Client: What stands out at this site on the target, a bacterial DUF302 domain-containing protein?

Consultant: A lysine on a helix, which the starting antibody Fv surrounds with acidic side chains. Binding effects here are predictions from model-built interfaces, so neither structures nor outcomes are measured.

Client: The target sequence is: MKCGLKKKVTLPFAQSIANIKKELSNEGFLVLTEFNMRAILKDALGVEFESYILLGVLNPAFTHRILISQKEAGIFLPIQIAIYEEFGEIWVCSELASDSMGGAENPQLADIAAEMDISIGRAMERV

The starting Fv is: VH: EVKLEESGGGLVQPGGSMKLSCVASGFAFSDKEMNWVRQSPEKGLDWVAEIDAELDNYVTHYAESVKGRFTISRDDSKNSVYLQMNNLRPEDTGIYYCTPDATILEYWGQGTLVTVSA VL: DVVMTQTPLSLPVSLGDQASISCRSSQSLNKYGGEDRLHWFLQKPGQSPKLLIYKVSNRLSGVPERFSGSGSGTDFTLKISRVEAEDLGVYFCSQTSLVPATFGGGTKLEIK

In silico complex, binder last:
Amino acid sequence: MKCGLKKKVTLPFAQSIANIKKELSNEGFLVLTEFNMRAILKDALGVEFESYILLGVLNPAFTHRILISQKEAGIFLPIQIAIYEEFGEIWVCSELASDSMGGAENPQLADIAAEMDISIGRAMERV
Amino acid sequence: EVKLEESGGGLVQPGGSMKLSCVASGFAFSDKEMNWVRQSPEKGLDWVAEIDAELDNYVTHYAESVKGRFTISRDDSKNSVYLQMNNLRPEDTGIYYCTPDATILEYWGQGTLVTVSA
Amino acid sequence: DVVMTQTPLSLPVSLGDQASISCRSSQSLNKYGGEDRLHWFLQKPGQSPKLLIYKVSNRLSGVPERFSGSGSGTDFTLKISRVEAEDLGVYFCSQTSLVPATFGGGTKLEIK
């Protein structure tokens, strides 16, 4: 299984979360969901886990264009971005819209997905 | 470099109270859960209490043997964690350590000695 | 809570001997398919515990190669291939896979 974009970051964990949210906001993305996987696993199973936050993000302008183009494509939203700690390092891992919506069957949707990937990429470069 | 400095221990009578402090540096304190672990010659090492990081809503947990008597708290602006100990018993005697991050327990301070004796 | 049982309680050795210390858990530390978070510490007199090996077999930086850890699930072993004077002290295992963290009772490595 393949993460679309993956980057190691150097800010402390909580600051890295705030930073990626800020850069996503600068690209027009809203953070709609936030899952604290460490807390969920501790509560559900009684296990300790390293810090892991999963963000669901959505850009309304891109979303409007996507749903007009192909309504069922909404099942691929929001875009998931994981921030997690592994071996003392902090990683940001984003899916790409083109991985799910970039198929040749709907070129208009594929074009929109490619534009959204560029926008996510700019946010990722700045963190 | 990670540094942890426990303090506040001493001699106290059964039924008494005591507050331990730990000042930390060298890591992102507010990102880490903080723990108290104690050590006695007769009972060895045992975990006492934890307080989660701000992102985890500062949730606290206690060993059954101290529940209702001990309160863990933290002040992220001072990089400090505390253990308020009430209704102390002789079996609470030991060296108390603070340690960040329960995943591998890499860092320990020097500890502070608590003696509960008549 | 997970009970950690160490054996032996005391391990007398001659310098240069191999030493082997066992740690057993009351529950599998990989119960949910994850990694075994079983760690080994050395405590010398008057000092706090020092981490030697984390997650079964990973030596902390600066720990000599003569220390090795192995095992899975419920059974874990620390081996010292050639004991040196600086290795003497009390060894503890600890698990952090299941909340709360728990510790073995210790093994005193001492000269015959």

Consultant: That lysine is target K42. Numbering runs sequentially along each chain. Binder residues carry HC or LC, for heavy or light chain; all others are the target's. Each round is compared with the reference, the best design so far.

Client: HC E33 in CDR-H1 forms salt bridges with target R38 and K42, near E48. HC D56 in CDR-H2 pairs with R38 and hydrogen-bonds to N36. Does the Fv bind better with E to K at position 33 and D to Y at position 56?

Consultant: No, it is predicted to bind worse, and no reliable pose emerges. Both acids facing R38 are gone, and lysine probably repels the basic pair.

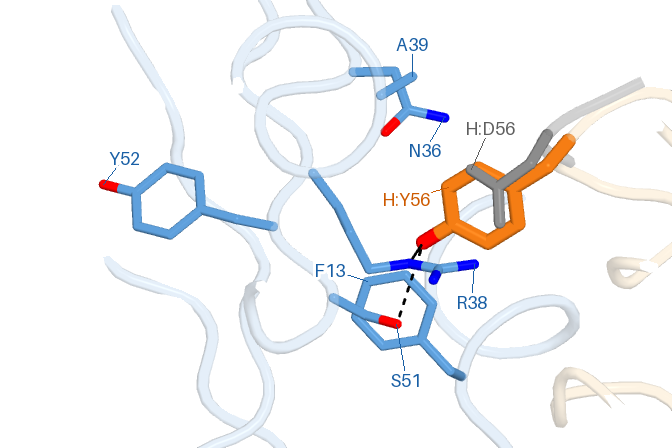
HC D to Y at position 56 near target N36 and R38, with the old side chain gray, the new one orange and target residues blue. Throughout, dashed lines are the polar contacts of just the one model drawn; the text follows the consensus of the predictions, so the two can differ.

Client: HC E50 and D52 pair with target K42, while HC A102 in CDR-H3 rests against E48. Predict the consequence of E to D at position 50, D to Q at 52 and A to Y at 102.

Consultant: Probably weaker engagement, with the pose unresolved. Shortening one acid and neutralizing another may loosen the hold on K42, or tyrosine may crowd E48.

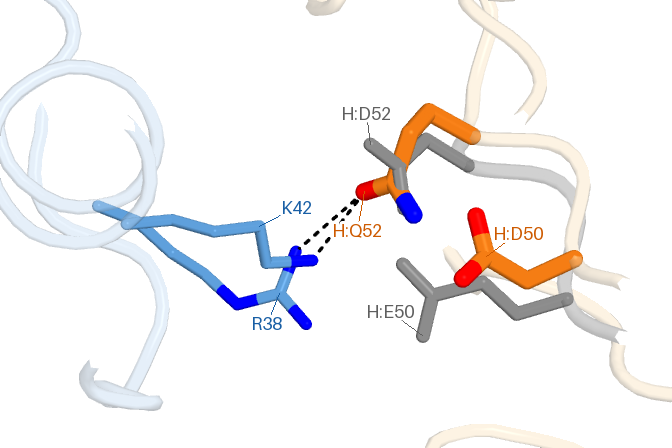
HC D to Q at position 52 and E to D at 50, with target R38 and K42.

Client: HC D31 hydrogen-bonds to the backbone of target F13 and A14, and LC R37 to that of E48. LC K55 grazes F87. Your verdict on HC D to I at position 31 and A to Y at 102, plus LC R to W at 37 and K to V at 55?

Consultant: A predicted hindrance, with no dependable pose. Isoleucine and tryptophan are unlikely to reproduce those backbone bonds, though any of the substitutions could be responsible.

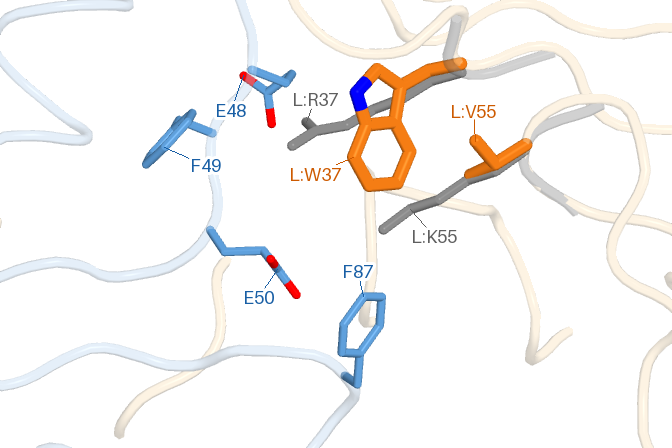
LC R to W at position 37 and K to V at 55, overlaid on the earlier pose near target E48 and F87.

Client: Is binding better with HC D to R at position 31 and E to Y at 50, the residues facing target F13 and K42 respectively?

Consultant: No, worse by prediction, and the placement is uncertain. Aspartate suits exposed backbone NH groups at the start of a helix, which arginine does not. Tyrosine also forfeits a salt bridge.

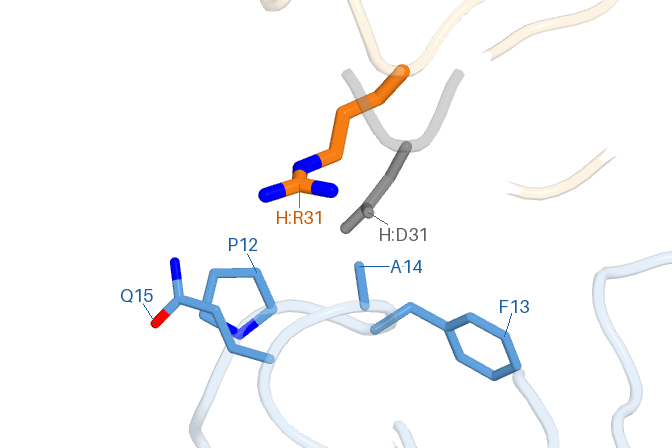
HC D to R at position 31, beside target P12, F13 and A14.

Client: HC A28 touches target P12, HC T103 skims F49 and E50, and LC R37 holds the E48 backbone. What follows from HC A to S at position 28 and T to S at 103, with LC R to Y at 37?

Consultant: Probably weaker engagement, without a settled pose. The serines are modest changes, so I suspect the loss of arginine beside an acidic loop, but it is not isolated.

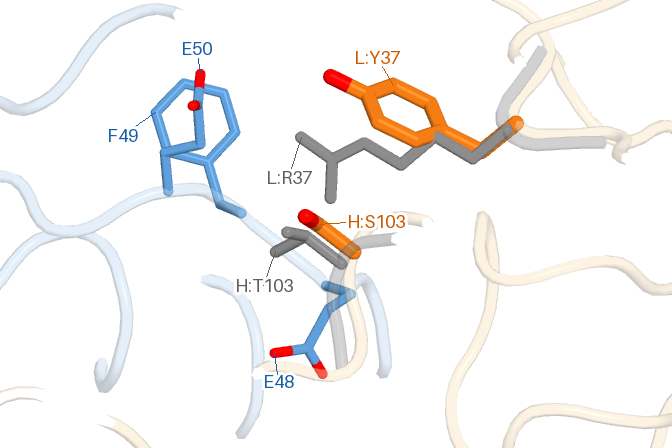
LC R to Y at position 37 and HC T to S at 103, near target E48, F49 and E50.

Client: LC V99 in CDR-L3 nestles against target K42, G46, V47 and E48, bonding backbone to backbone with G46. Do LC V to Y at position 99 and R to Q at 37, by E48, help or hinder?

Consultant: They are expected to hinder, and the model finds no convincing pose. Tyrosine may be too large for that niche, while glutamine lacks arginine's charge and reach.

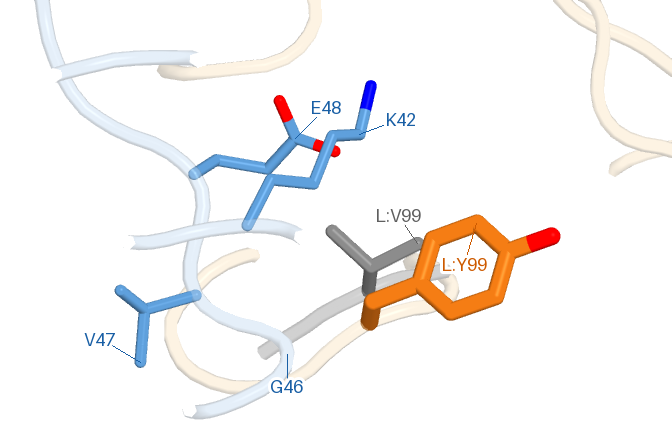
LC V to Y at position 99, with target K42, G46, V47 and E48.

Client: LC S97 shares a backbone hydrogen bond with target E48, and LC L98 brushes G46 and V47. Does the Fv bind better with S to K at position 97 and L to F at 98?

Consultant: Yes, it is predicted to, and this becomes the reference. The backbone bond persists, and both new side chains lie against V47. Lysine's long stem and the aromatic ring plausibly cover that nonpolar residue better.

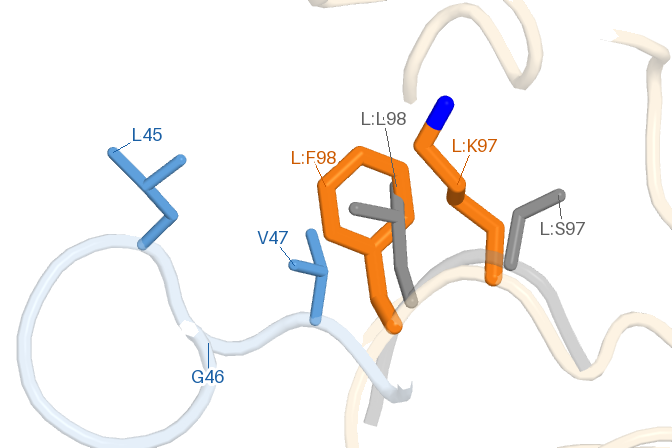
LC S to K at position 97 and L to F at 98, beside target L45, G46 and V47.

Client: HC D31 now touches target P12 as well as F13, keeping its backbone bonds, and LC F98 covers V47. Predict the effect of HC D to T at position 31 with LC F to L at 98.

Consultant: Probably much weaker engagement, with no trustworthy pose. Leucine is compatible with a pose in the starting design, which casts suspicion on threonine, polar but uncharged.

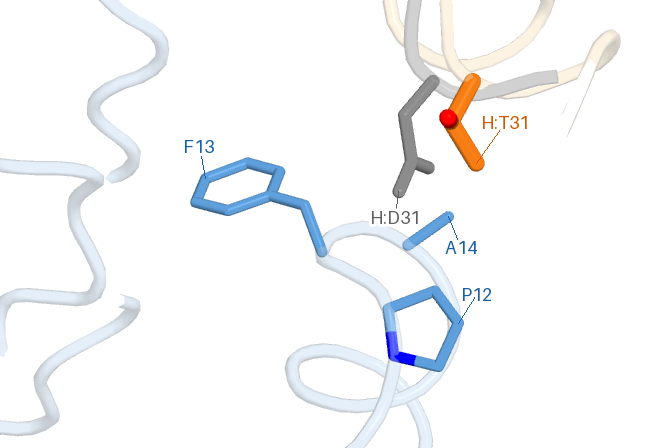
HC D to T at position 31, near target P12, F13 and A14.

Client: At those same contacts, what is your verdict on HC D to P at position 31 and LC F to N at 98?

Consultant: A large predicted hindrance, leaving the pose undefined. Proline's side chain cannot accept hydrogen bonds, and asparagine is a poor partner for V47, so both contacts may suffer.

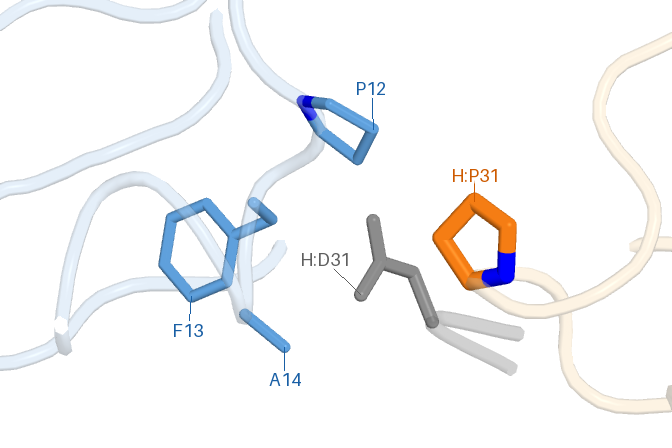
HC D to P at position 31, facing target P12, F13 and A14.

Client: Is binding better with HC D to Y at position 31, against that helix, and T to L at 103, which lightly touches target E48 and F49?

Consultant: No, the prediction is far worse, with no clear pose. Every replacement of HC D31 so far accompanies a lost pose, suggesting that a short acid matters, although none comes alone.

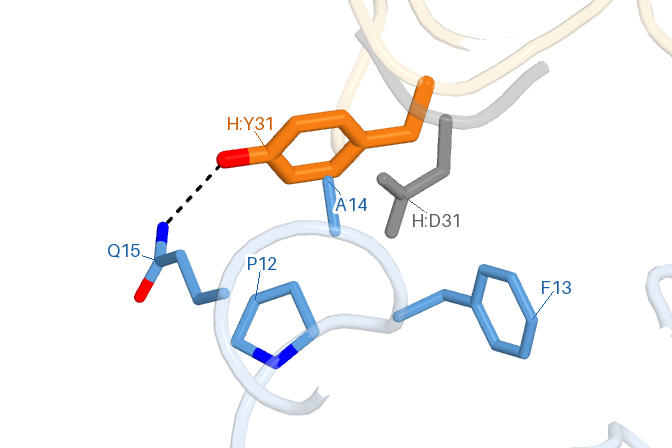
HC D to Y at position 31, alongside target P12, F13, A14 and Q15.

Client: HC E33 still pairs with target R38 and K42 near E48, and HC D56 with R38 and N36. What do you expect from E to Q at position 33 and D to A at 56?

Consultant: Probably stronger engagement, and both carry forward. HC Q33 hydrogen-bonds to R38 and K42, HC A56 just reaches N36, and HC L55 gains contact with I17. Glutamine may relieve repulsion from E48 without putting a positive charge by the basic pair, as lysine would.

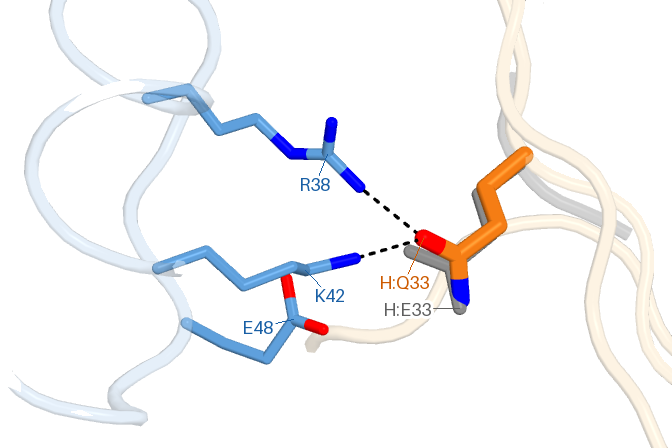
HC E to Q at position 33, among target R38, K42 and E48.

Client: HC D52 now bridges target R38 and K42; HC E106 and LC A101 have no lasting target contact. Your verdict on HC D to E at position 52 and E to R at 106, with LC A to P at 101?

Consultant: A predicted help, giving a new reference. HC E52 keeps both salt bridges, though it nears E48. HC T103 settles against target E50, and HC Q33 loses its hydrogen bonds. The other new residues stay off the target, so the contacts do not clearly explain the gain.

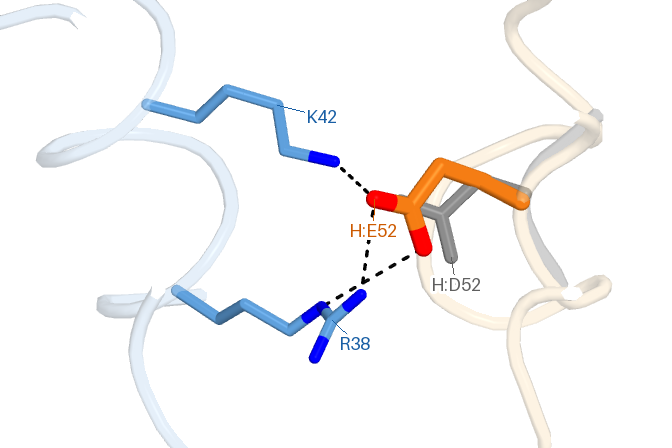
HC D to E at position 52, with target R38 and K42.

Client: HC E50 pairs with target K42. HC L55 touches F13, A14 and I17, and its backbone bonds to N36, which HC A56 grazes. Is binding better with E to D at position 50, L to V at 55 and A to D at 56?

Consultant: No, about the same in the prediction, so the reference stands. HC V55 contacts F13 and I53, and HC D56 regains N36 and R38, but HC D50 loses K42. Gains and losses may cancel.

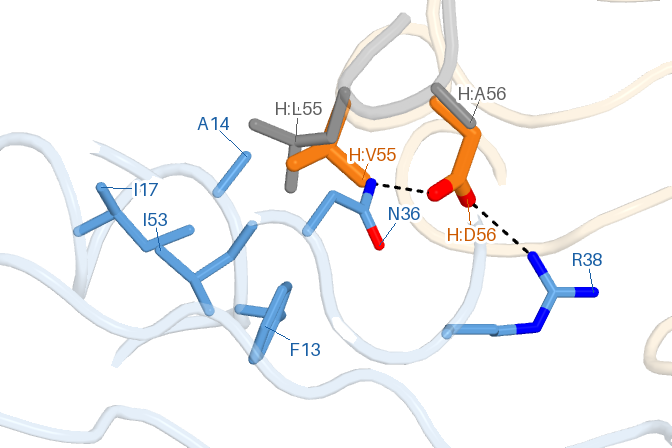
HC L to V at position 55 and A to D at 56, near target F13, N36, R38 and I53.

Client: HC Q33 skims target R38 and LC T96 skims E48. LC Y32 covers L45 and V47, and LC V99 sits against K42, G46 and E48. Predict the consequence of HC Q to G at position 33, with LC Y to L at 32, T to S at 96 and V to E at 99.

Consultant: Probably much weaker engagement, and no credible pose. Glutamate would bring negative charge beside E48, and the smaller residues may leave gaps.

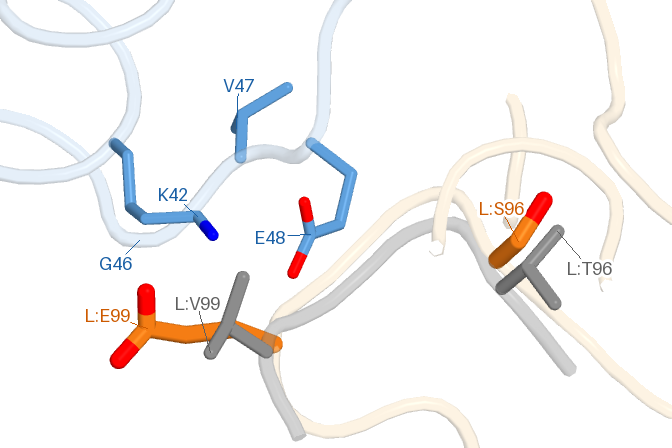
LC V to E at position 99 and T to S at 96, near target K42, G46, V47 and E48.

Client: HC E50 pairs with target K42, HC E52 with R38 and K42, and HC T103 touches target E50. Help or hindrance: HC E to D at positions 50 and 52 and T to H at 103, plus LC Y to L at 32, over L45 and V47?

Consultant: A hindrance, as modelled. HC D50 keeps K42 this time and HC H103 keeps target E50, but HC D52 holds only R38 and LC L32 only L45. Those losses may outweigh new contacts from HC H61 to K42 and LC V99 to V47.

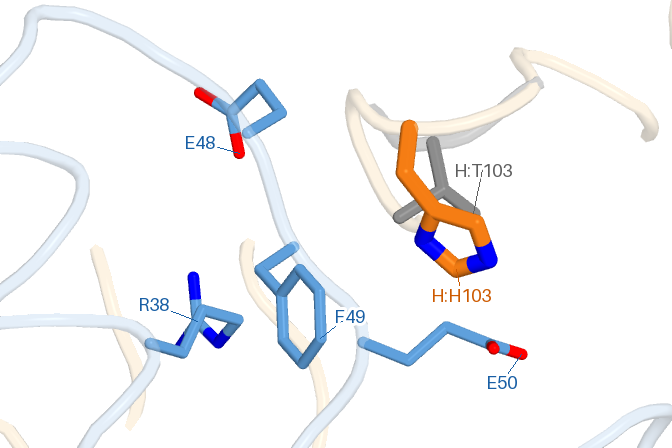
HC T to H at position 103, beside target E48, F49 and E50.

Client: Is binding better with HC E to Q at position 50 and LC V to I at 99, both touching target K42 near E48?

Consultant: No, it is predicted to be worse. HC Q50 hydrogen-bonds to K42 and E48, while LC I99 keeps valine's contacts and adds V47. Losing the salt bridge is the likelier cost, though isoleucine could fit less comfortably.

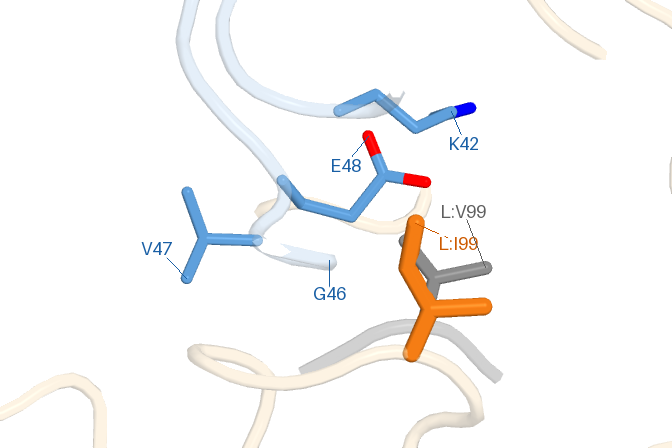
LC V to I at position 99, against target K42, G46, V47 and E48.

Client: HC L55 lies on target F13, A14 and I17, HC A56 is by N36, and LC E35 and D36 make no stable target contact. What follows from HC L to V at position 55 and A to D at 56, with LC E to D at 35 and D to E at 36?

Consultant: Probably stronger engagement, and all carry forward. HC V55 meets F13 and I53, retaining its backbone bond to N36. HC D56 engages N36 and R38, and HC Q33 bonds to E48. Unlike the earlier round with this pair, HC E50 keeps its salt bridge. That may explain the difference, though the LC substitutions could act indirectly.

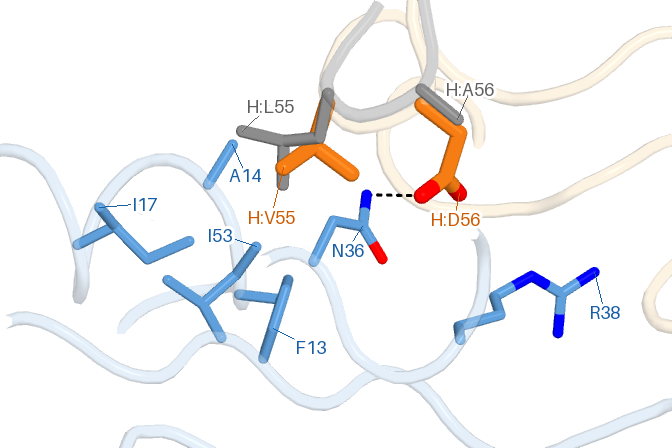
HC L to V at position 55 and A to D at 56, with target F13, N36, R38 and I53.

Client: Which design is best overall?

Consultant: That last one, predicted to bind far better than the start, with moderate confidence in its interface. Its sequence is: VH: EVKLEESGGGLVQPGGSMKLSCVASGFAFSDKQMNWVRQSPEKGLDWVAEIEAEVDNYVTHYAESVKGRFTISRDDSKNSVYLQMNNLRPEDTGIYYCTPDATILRYWGQGTLVTVSA VL: DVVMTQTPLSLPVSLGDQASISCRSSQSLNKYGGDERLHWFLQKPGQSPKLLIYKVSNRLSGVPERFSGSGSGTDFTLKISRVEAEDLGVYFCSQTKFVPPTFGGGTKLEIK

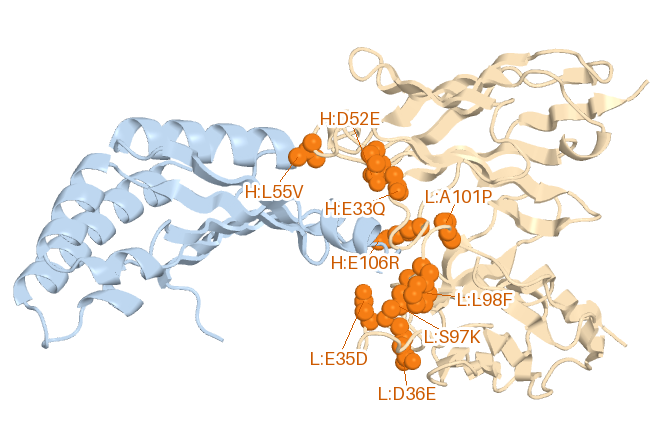
The final complex, with the target pale blue, the binder pale orange and side chains that differ from the start as orange spheres.

Client: What does this target want from a binder?

Consultant: The predictions favor acids at HC 50, 52 and 56 for target R38 and K42, with neutral glutamine at HC 33 near E48. They favor aspartate at HC 31 against the F13 and A14 backbone, lysine at HC 32 for E85, and a nonpolar residue at HC 55 on F13.

Along target L45 to E48, they favor aromatics at LC 32 and 98, lysine at LC 97, arginine at LC 37 and compact valine at LC 99.

Since substitutions come in groups, the cautions are inferences: avoid replacing HC D31 or LC R37, removing the charge at HC 50, making HC 33 positive, or putting bulk or an acid at LC 99.